# Mutations in a minibinder against an actinomycete MarR regulator

The target is a DNA-binding MarR family transcriptional regulator from Actinomycetes.

Target sequence: MTEPRFDELIHAPTRLSLVALLAPADAVEFGYLREQLGLSDSALSKQISALGAAGYVNVHKENRGRGIRRTWVVLTDAGLTAFDGHVAALNQIVARARPAGLGATADPVPAPGADGPDPPSRRPG

Starting binder sequence: MEEEEEDDEEEFEKILRILKRILRLFRYAMKHPGFTKNPRGGREYFRYWMRRLRRILRRARRARRD

In silico complex, binder last:
């Protein structure tokens, strides 16, 4: 069970996109990230360094011989946990945007037309 | 005009845009596997996140349409 935890570092627009590209794959090539994010090498490196300082990513360089190098950006377990918690926090905020919502997994009213046995007695306004 | 309520709606819309962007990036990553390396259950992990994000977006859409 992932506990909601809003993460300011991940919430920044460029870093959010960067982590979102990393999360499903665990490792992504630097050039791919650069193209998708529309960043210069230095700007991308700066974003990766910020995540690395928090322990959220690692960089792995792979030598393929003949002077060819690939640079892989890897989301750590801590980074994945932080991303998962951040997404859960965003979901919690969405639930609270309605007056009835409280807390992260608080149930909304039952599905439309449902004769659900769940009484909404503890759903604040 | 109630600026406090408009600020809440603006924040809600911003979060929706962020979640949609995440979903689009996941779809793009699935289409271009040659640029990614996934040592563990990559396709299943994509499916997990896609399902989760769709659920969040569905709840967000419902919450907005009061």
């Amino acid at each position: 069970m992932t506990e909601p935890r809003f993460d300011e570092l991940i919430h920044a627009p460029t870093r959010l996109s960067l982590v979102a590209l990393l999360a499903p794959a665990d490792a992504v090539e630097f050039g791919y990230l650069r193209e998708q994010l529309g960043l210069s090498d230095s700007a991308l490196s700066k974003q990766i360094s910020a995540l690395g300082a928090a322990g959220y990513v690692n960089v792995h360089k792979e030598n393929r011989g003949r002077g060819i190098r690939r640079t892989w950006v890897v989301l750590t377990d801590a980074g994945l946990t932080a991303f998962d918690g951040h997404v859960a926090a965003l979901n919690q905020i969405v639930a609270r945007a309605r007056p009835a919502g409280l807390g992260a997994t608080a149930d909304p009213v039952p599905a439309p037309g449902a004769d659900g046995p769940d009484p909404p007695s503890r759903r604040p306004g | 005009m109630e600026e406090e309520e408009e600020d809440d709606e603006e924040e809600f819309e911003k979060i929706l845009r962020i979640l949609k962007r995440i979903l689009r990036l996941f779809r793009y990553a699935m289409k271009h596997p040659g640029f990614t390396k996934n040592p563990r259950g990559g396709r299943e992990y994509f499916r997990y996140w896609m399902r989760r994000l769709r659920r969040i977006l569905r709840r967000a859409r419902r919450a907005r349409r009061d």

All structures and binding outcomes here are computational predictions, not experimental measurements.

## Round 1: Trp49Ile, Ile56Leu, Asp66Gln

Mutating the binder with Trp49Ile and Ile56Leu in helix 2 and Asp66Gln at the C-terminus gives a design that scores below the start. Neither version can be placed reliably on the target, so contacts cannot explain the difference. The start remains the baseline, the best design so far.

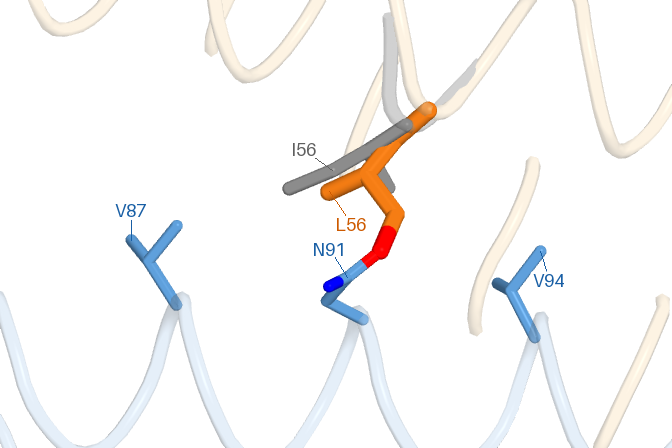
Ile56Leu near target Val87, Asn91 and Val94, with the old binder superposed on the new pose; close-ups show old side chains gray, new ones orange and target residues blue. Here and below, any dashes link polar atoms that lie close in one sampled model; some don't hold up in repeat predictions, and the text doesn't count them.

## Round 2: Pro39Tyr, Asp66Gly

Pro39Tyr, in the loop between the helices, and Asp66Gly together score about level with the baseline. The binder's placement stays uncertain, and neither mutation is kept.

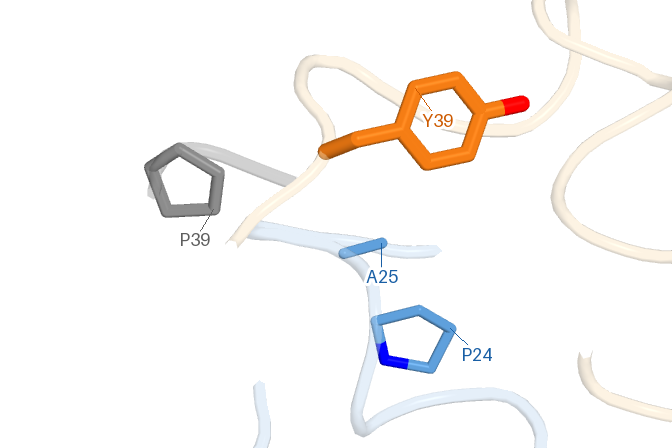
Pro39Tyr near target Pro24 and Ala25, with the old binder superposed on the new pose.

## Round 3: Ile18Thr

Ile18Thr, in helix 1, is predicted to boost binding greatly and enters the baseline. The binder now adopts a well-defined position, with Thr18 against target Pro13 and Leu16. Threonine keeps isoleucine's branched shape but is smaller and more polar, which may let the helix settle where space is tight.

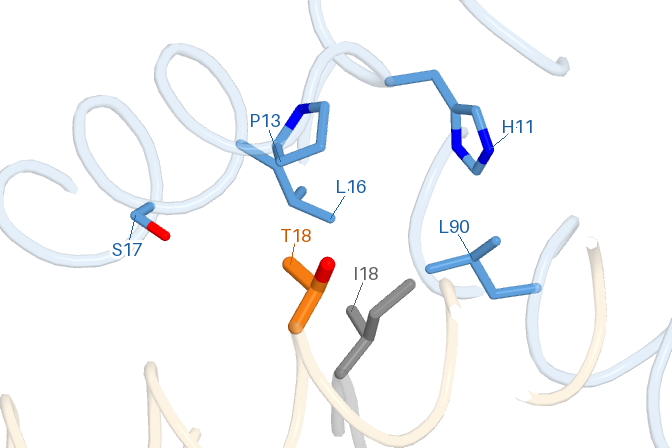
Ile18Thr with target His11, Pro13, Leu16, Ser17 and Leu90.

## Round 4: Arg51Lys, Leu53Arg, Ile56Val

With Arg51Lys, Leu53Arg and Ile56Val in helix 2, the design scores far below the baseline and no longer docks convincingly. Arg51 has no stable partner, whereas Leu53 rests on target Val87 and Ile56 on target Asn91. A charge beside nonpolar Val87 is a plausible cause, though shortening residue 56 may contribute.

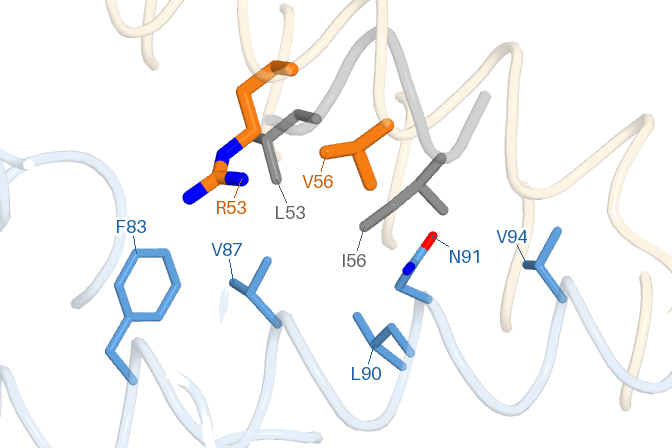
Ile56Val and Leu53Arg near target Val87, Asn91 and Val94, with the variant superposed on the earlier pose.

## Round 5: Tyr45Val

Tyr45Val, in helix 2, leaves predicted binding essentially unchanged and is not adopted. Tyrosine touches target Pro24 and Pro120 and hydrogen-bonds to the backbone of target Ser121; valine retains only Pro24. Reaching the target's proline-rich tail therefore seems to add little.

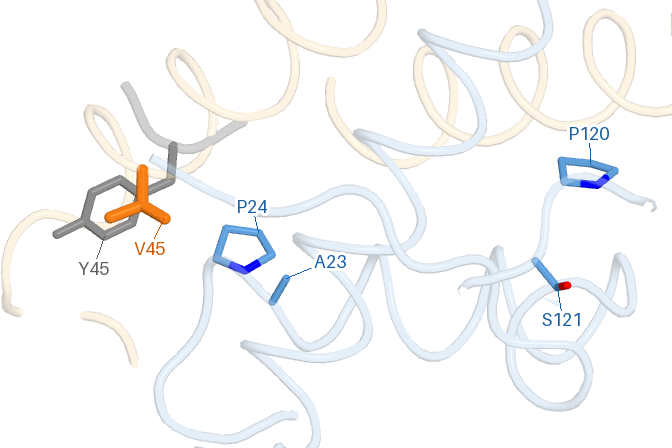
Tyr45Val with target Ala23, Pro24, Pro120 and Ser121.

## Round 6: Pro39Lys, Asp66Gln

The pair Pro39Lys and Asp66Gln scores above the baseline, and both are carried forward. Pro39 only grazes target Asp26, while Lys39 hydrogen-bonds to it through its own backbone. Gln66 gives up a contact with target Pro99, and binder Arg59 gains one with target Asn91.

Replacing proline frees a backbone NH, which may permit the new bond. Tyrosine would too, but round 2 tests it in a binder lacking a settled position. Neither mutation is isolated here.

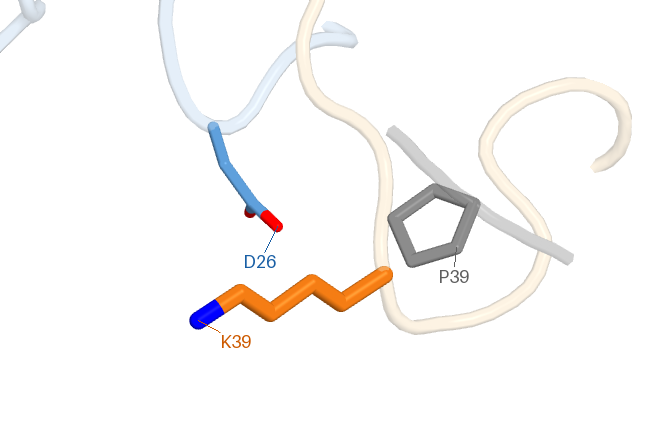
Pro39Lys with target Asp26.

## Round 7: Asp7Ala, Phe46Ala, Arg62Glu

Asp7Ala in helix 1, with Phe46Ala and Arg62Glu in helix 2, is predicted to diminish binding sharply. Only residue 46 steadily touches the target, at Pro24, before and after. The binder shifts, however, and its Glu11 and Ile15 lose target His11. Removing the phenyl ring may undermine the binder's seating, but the charge changes cannot be excluded.

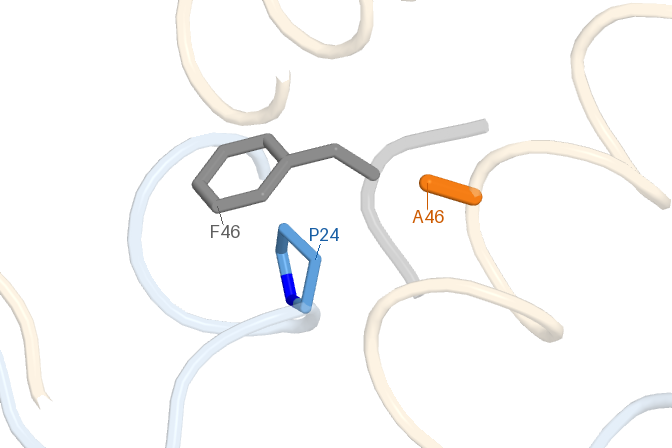
Phe46Ala with target Pro24.

## Round 8: Glu11Gln, Thr18Met, Asn38Leu

Combining Glu11Gln, Thr18Met and the loop mutation Asn38Leu puts the score far below the baseline. The binder moves, and residue 11 trades a hydrogen bond with target His11 for a glancing contact with target Ile93. Met18 meets target His11 and Leu16 but loses Pro13, while Leu38 leans on target Pro24, which asparagine only brushes. Methionine may be too long for this site.

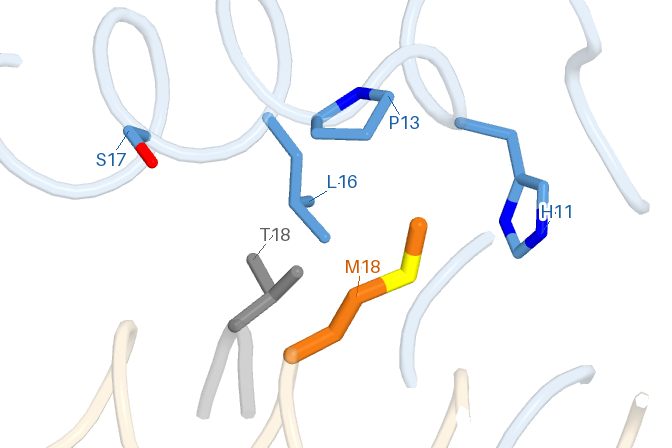
Thr18Met with target His11, Pro13, Leu16 and Ser17.

## Round 9: Asp8Phe

Asp8Phe, early in helix 1, scores on a par with the baseline and is set aside. The ring reaches target Ala97, where aspartate has no lasting contact, but binder Arg59 loses target Asn91. Extra nonpolar contact at this edge brings no evident net gain.

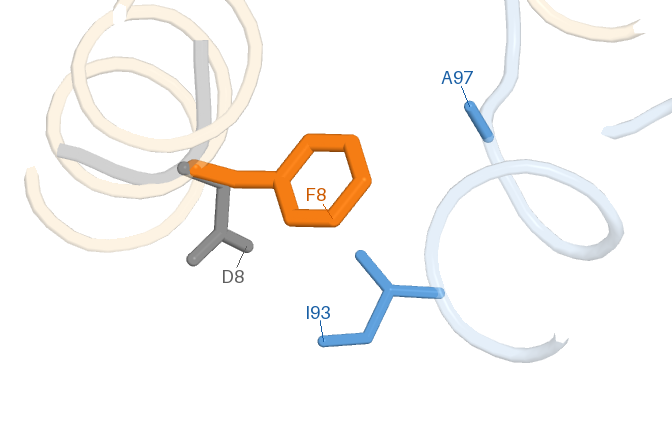
Asp8Phe near target Ile93 and Ala97, with the old binder superposed on the new pose.

## Round 10: Thr18Leu, Leu25Arg, Arg52Val

Predicted binding diminishes steeply with Thr18Leu, Leu25Arg and Arg52Val, and the complex becomes ill-defined. Each could be responsible. Leucine restores bulk at position 18, arginine puts a charge where Leu25 nestles against target Leu21 and Gln36, and valine cannot form Arg52's salt bridge with target Asp84.

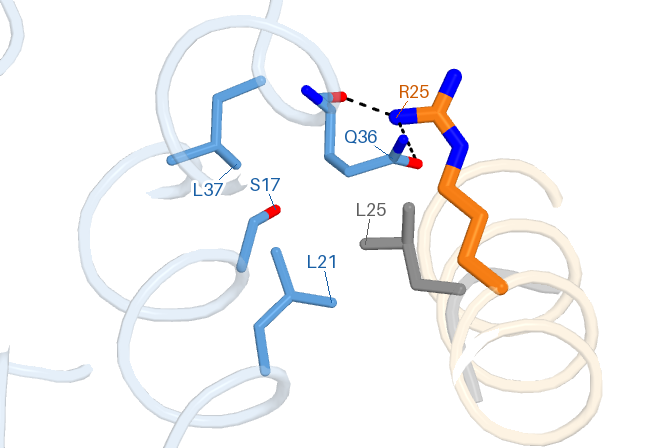
Leu25Arg with target Ser17, Leu21, Gln36 and Leu37.

## Round 11: Leu25Phe, Glu44Tyr, Tyr45Trp

The aromatic mutations Leu25Phe, Glu44Tyr and Tyr45Trp score far below the baseline. Phe25 keeps leucine's partners, residue 44 stays clear of the target, and Trp45 retains target Pro24 and Pro119 but loses Asp118. Binder Arg21 loses its hydrogen bond to the backbone of target Leu37, and binder Tyr28 leaves target Gln36, suggesting that the larger residue 25 disturbs its neighbours.

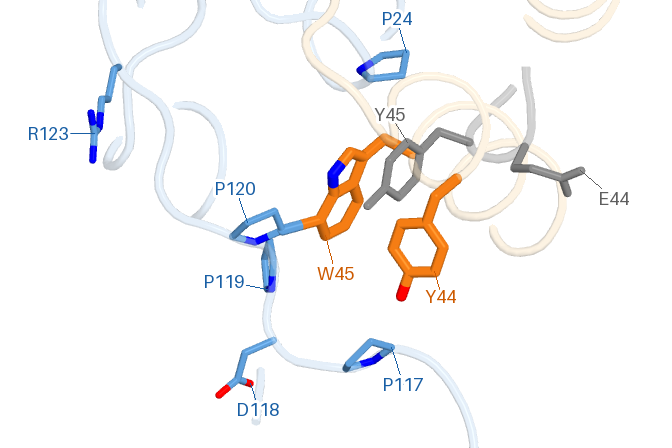
Tyr45Trp and Glu44Tyr with target Pro24, Asp118, Pro119 and Pro120.

## Round 12: Arg21Phe, Lys39Val, Tyr48Asp

Arg21Phe, Lys39Val and Tyr48Asp are together predicted to diminish binding severely, leaving no dependable docking. Arg21, in helix 1, hydrogen-bonds to the backbones of target Gln36 and Leu37, which a phenyl ring cannot do. That loss is a likely contributor, although Lys39's link to target Asp26 is also at stake. Tyr48 has no consistent partner.

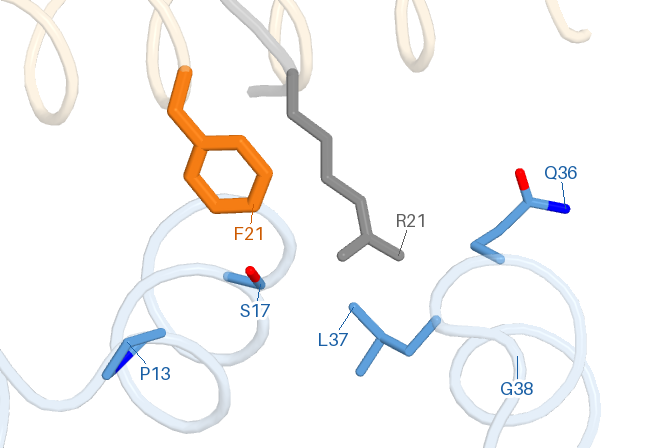
Arg21Phe with target Ser17, Gln36, Leu37 and Gly38.

## Round 13: Ile15Arg, Leu19Ile, Tyr48His

A variant carrying Ile15Arg, Leu19Ile and Tyr48His scores far below the baseline and cannot be positioned with confidence. Ile15 lies against target His11 and Leu90, while Leu19 merely skims Leu90 and Tyr48 contributes no regular contact. Forcing a long, charged arginine into isoleucine's place is the most plausible problem.

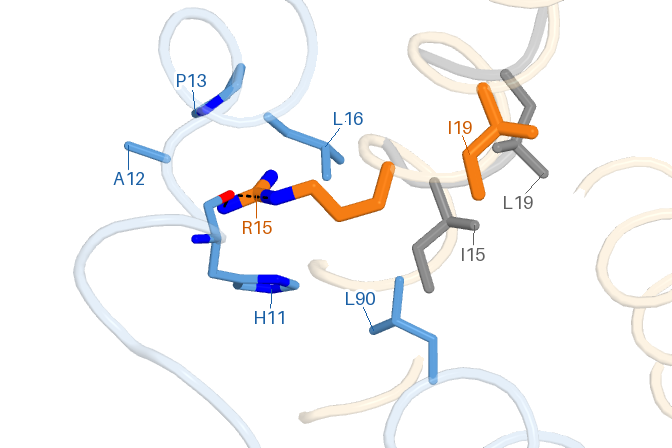
Ile15Arg and Leu19Ile with target His11, Pro13, Leu16 and Leu90.

## Round 14: Leu25Lys, Arg40Gln, Ala63Ile

Leu25Lys, Arg40Gln and Ala63Ile are predicted to diminish binding substantially. Lys25 keeps leucine's contacts and adds a hydrogen bond to the backbone of target Gln36, and Ile63 extends onto target Ala97 and Arg98. However, Gln40 forfeits the loop's salt bridge with target Asp26, binder Thr18 loses target Pro13, and binder Arg21 loses its bond to target Leu37. These losses apparently outweigh the additions.

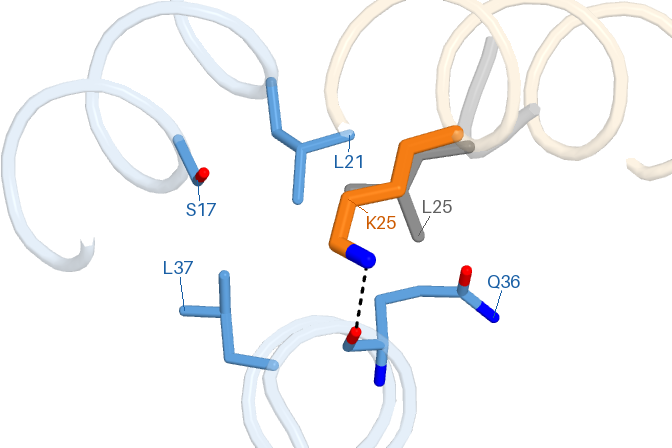
Leu25Lys with target Ser17, Leu21, Gln36 and Leu37.

## Round 15: Phe26Leu, Tyr45Thr, Arg61Glu

Phe26Leu, Tyr45Thr and Arg61Glu score above the baseline, and all three join it. Leu26 keeps target Leu21 and Pro24 but releases Ala20. Thr45 keeps target Pro24 and abandons the tail, and residue 61 stays outside the interface.

Along helix 2, Trp49 gains target Leu80, Arg52 a hydrogen bond to the backbone of target Asp84, and Ile56 target Val87. Smaller side chains around Pro24 may let this helix seat better, though no single mutation can be credited.

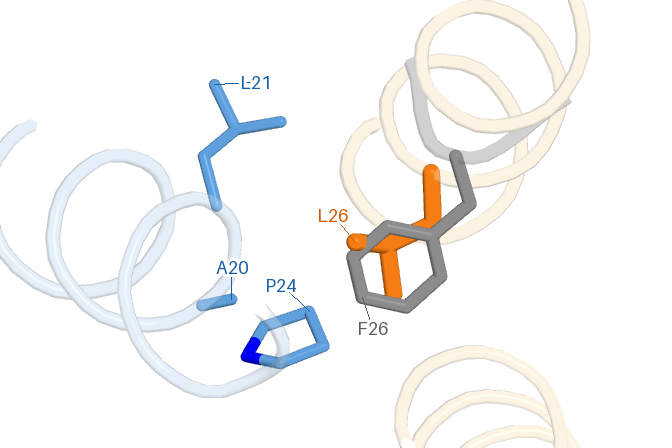
Phe26Leu with target Ala20, Leu21 and Pro24.

## Round 16: Asp8Phe, Glu10Arg

Asp8Phe with Glu10Arg makes no appreciable difference to predicted binding, and the baseline stands. Phe8 again reaches target Ala97, while residue 10 finds no steady partner with either charge. As in round 9, this end of helix 1 appears tolerant.

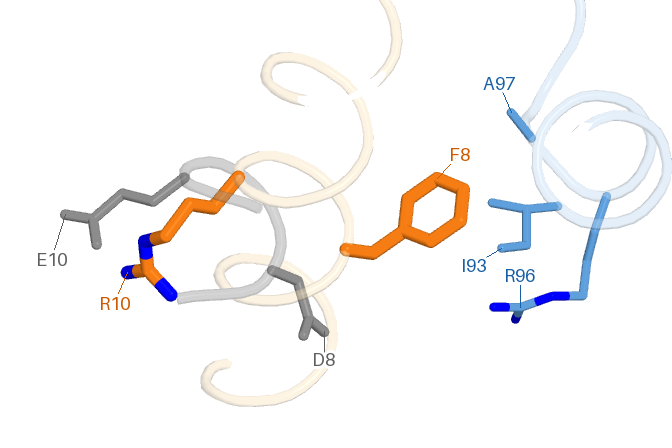
Asp8Phe and Glu10Arg with target Ile93, Arg96 and Ala97.

## Round 17: Phe12Ile

Phe12Ile, in helix 1, scores about the same as the baseline and is not retained. Both side chains cover target Val94 and Ala97, so this nonpolar patch does not seem to require an aromatic ring.

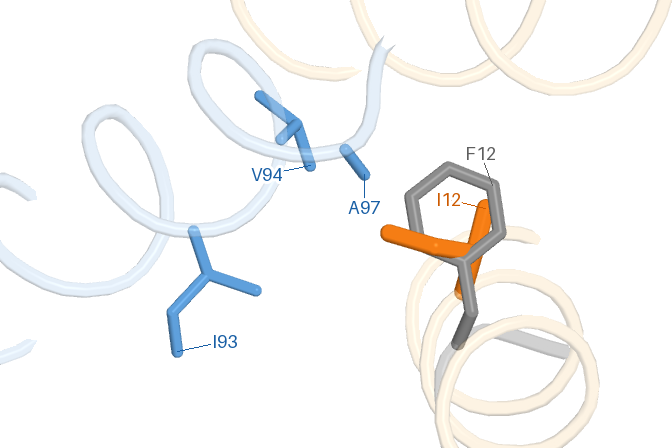
Phe12Ile with target Ile93, Val94 and Ala97.

## Round 18: Leu25Phe, Thr36Arg, Thr45Glu

Leu25Phe, Thr36Arg and Thr45Glu drop the score far below the baseline. In the loop, Arg36 exchanges threonine's contacts with target Ala25 and Val28 for backbone hydrogen bonds to target Asp26 and Ala27, contact with Trp72 and a salt bridge to Glu62. Phe25 and Glu45 keep their predecessors' partners. Binder Arg21 again loses its bond to target Leu37, as in round 11, which casts suspicion on their shared Phe25 without isolating it.

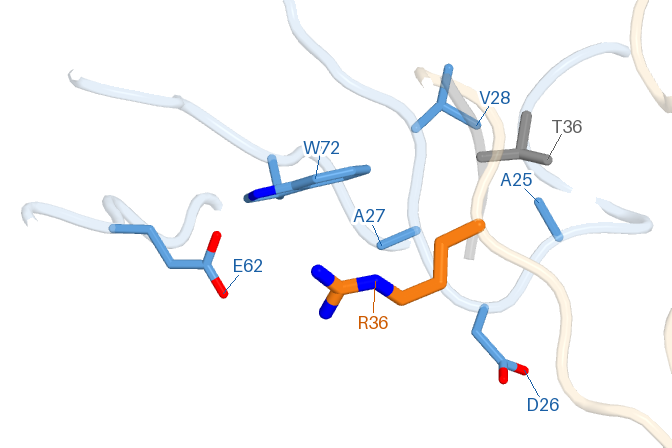
Thr36Arg with target Ala25, Asp26, Ala27, Val28, Glu62 and Trp72.

## The final design

The best design comes from round 15. It carries Ile18Thr, Phe26Leu, Pro39Lys, Tyr45Thr, Arg61Glu and Asp66Gln, scores far above the start and has a confidently predicted interface.

Final binder sequence: MEEEEEDDEEEFEKILRTLKRILRLLRYAMKHPGFTKNKRGGRETFRYWMRRLRRILRRAERARRQ

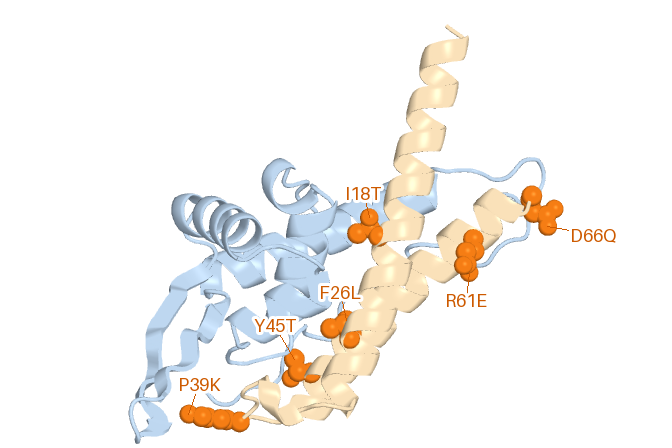
The final complex, with the target pale blue, the binder pale orange and side chains that differ from the start as orange spheres.

## What the predictions favor against this target

In helix 1, the clearest preference is for small threonine at position 18, against target Pro13 and Leu16. The models also favor nonpolar residues at 12 and 15, arginine at 21 to bond with the backbone of target Leu37, and leucines at 25 and 26 beside target Leu21.

In the loop, the favored arrangement pairs the backbones of binder Phe35 and Lys37 with target Glu29, Asp26 and Ala27. Binder Lys39 and Arg40 engage target Asp26 through a backbone hydrogen bond and a salt bridge, respectively.

In helix 2, the models favor nonpolar Trp49, Leu53 and Ile56 around target Val87, with Arg52 bridging to target Asp84. Binder Phe46 rests on target Pro24, where a small residue at 45 suffices.

The predictions argue against extra bulk at 18 or 25, charge at 15, 25 or 53, and removing arginine at 21, 40 or 52, though most of this evidence comes from combined mutations. Added contacts at the periphery do not appear to compensate for disturbing these central ones.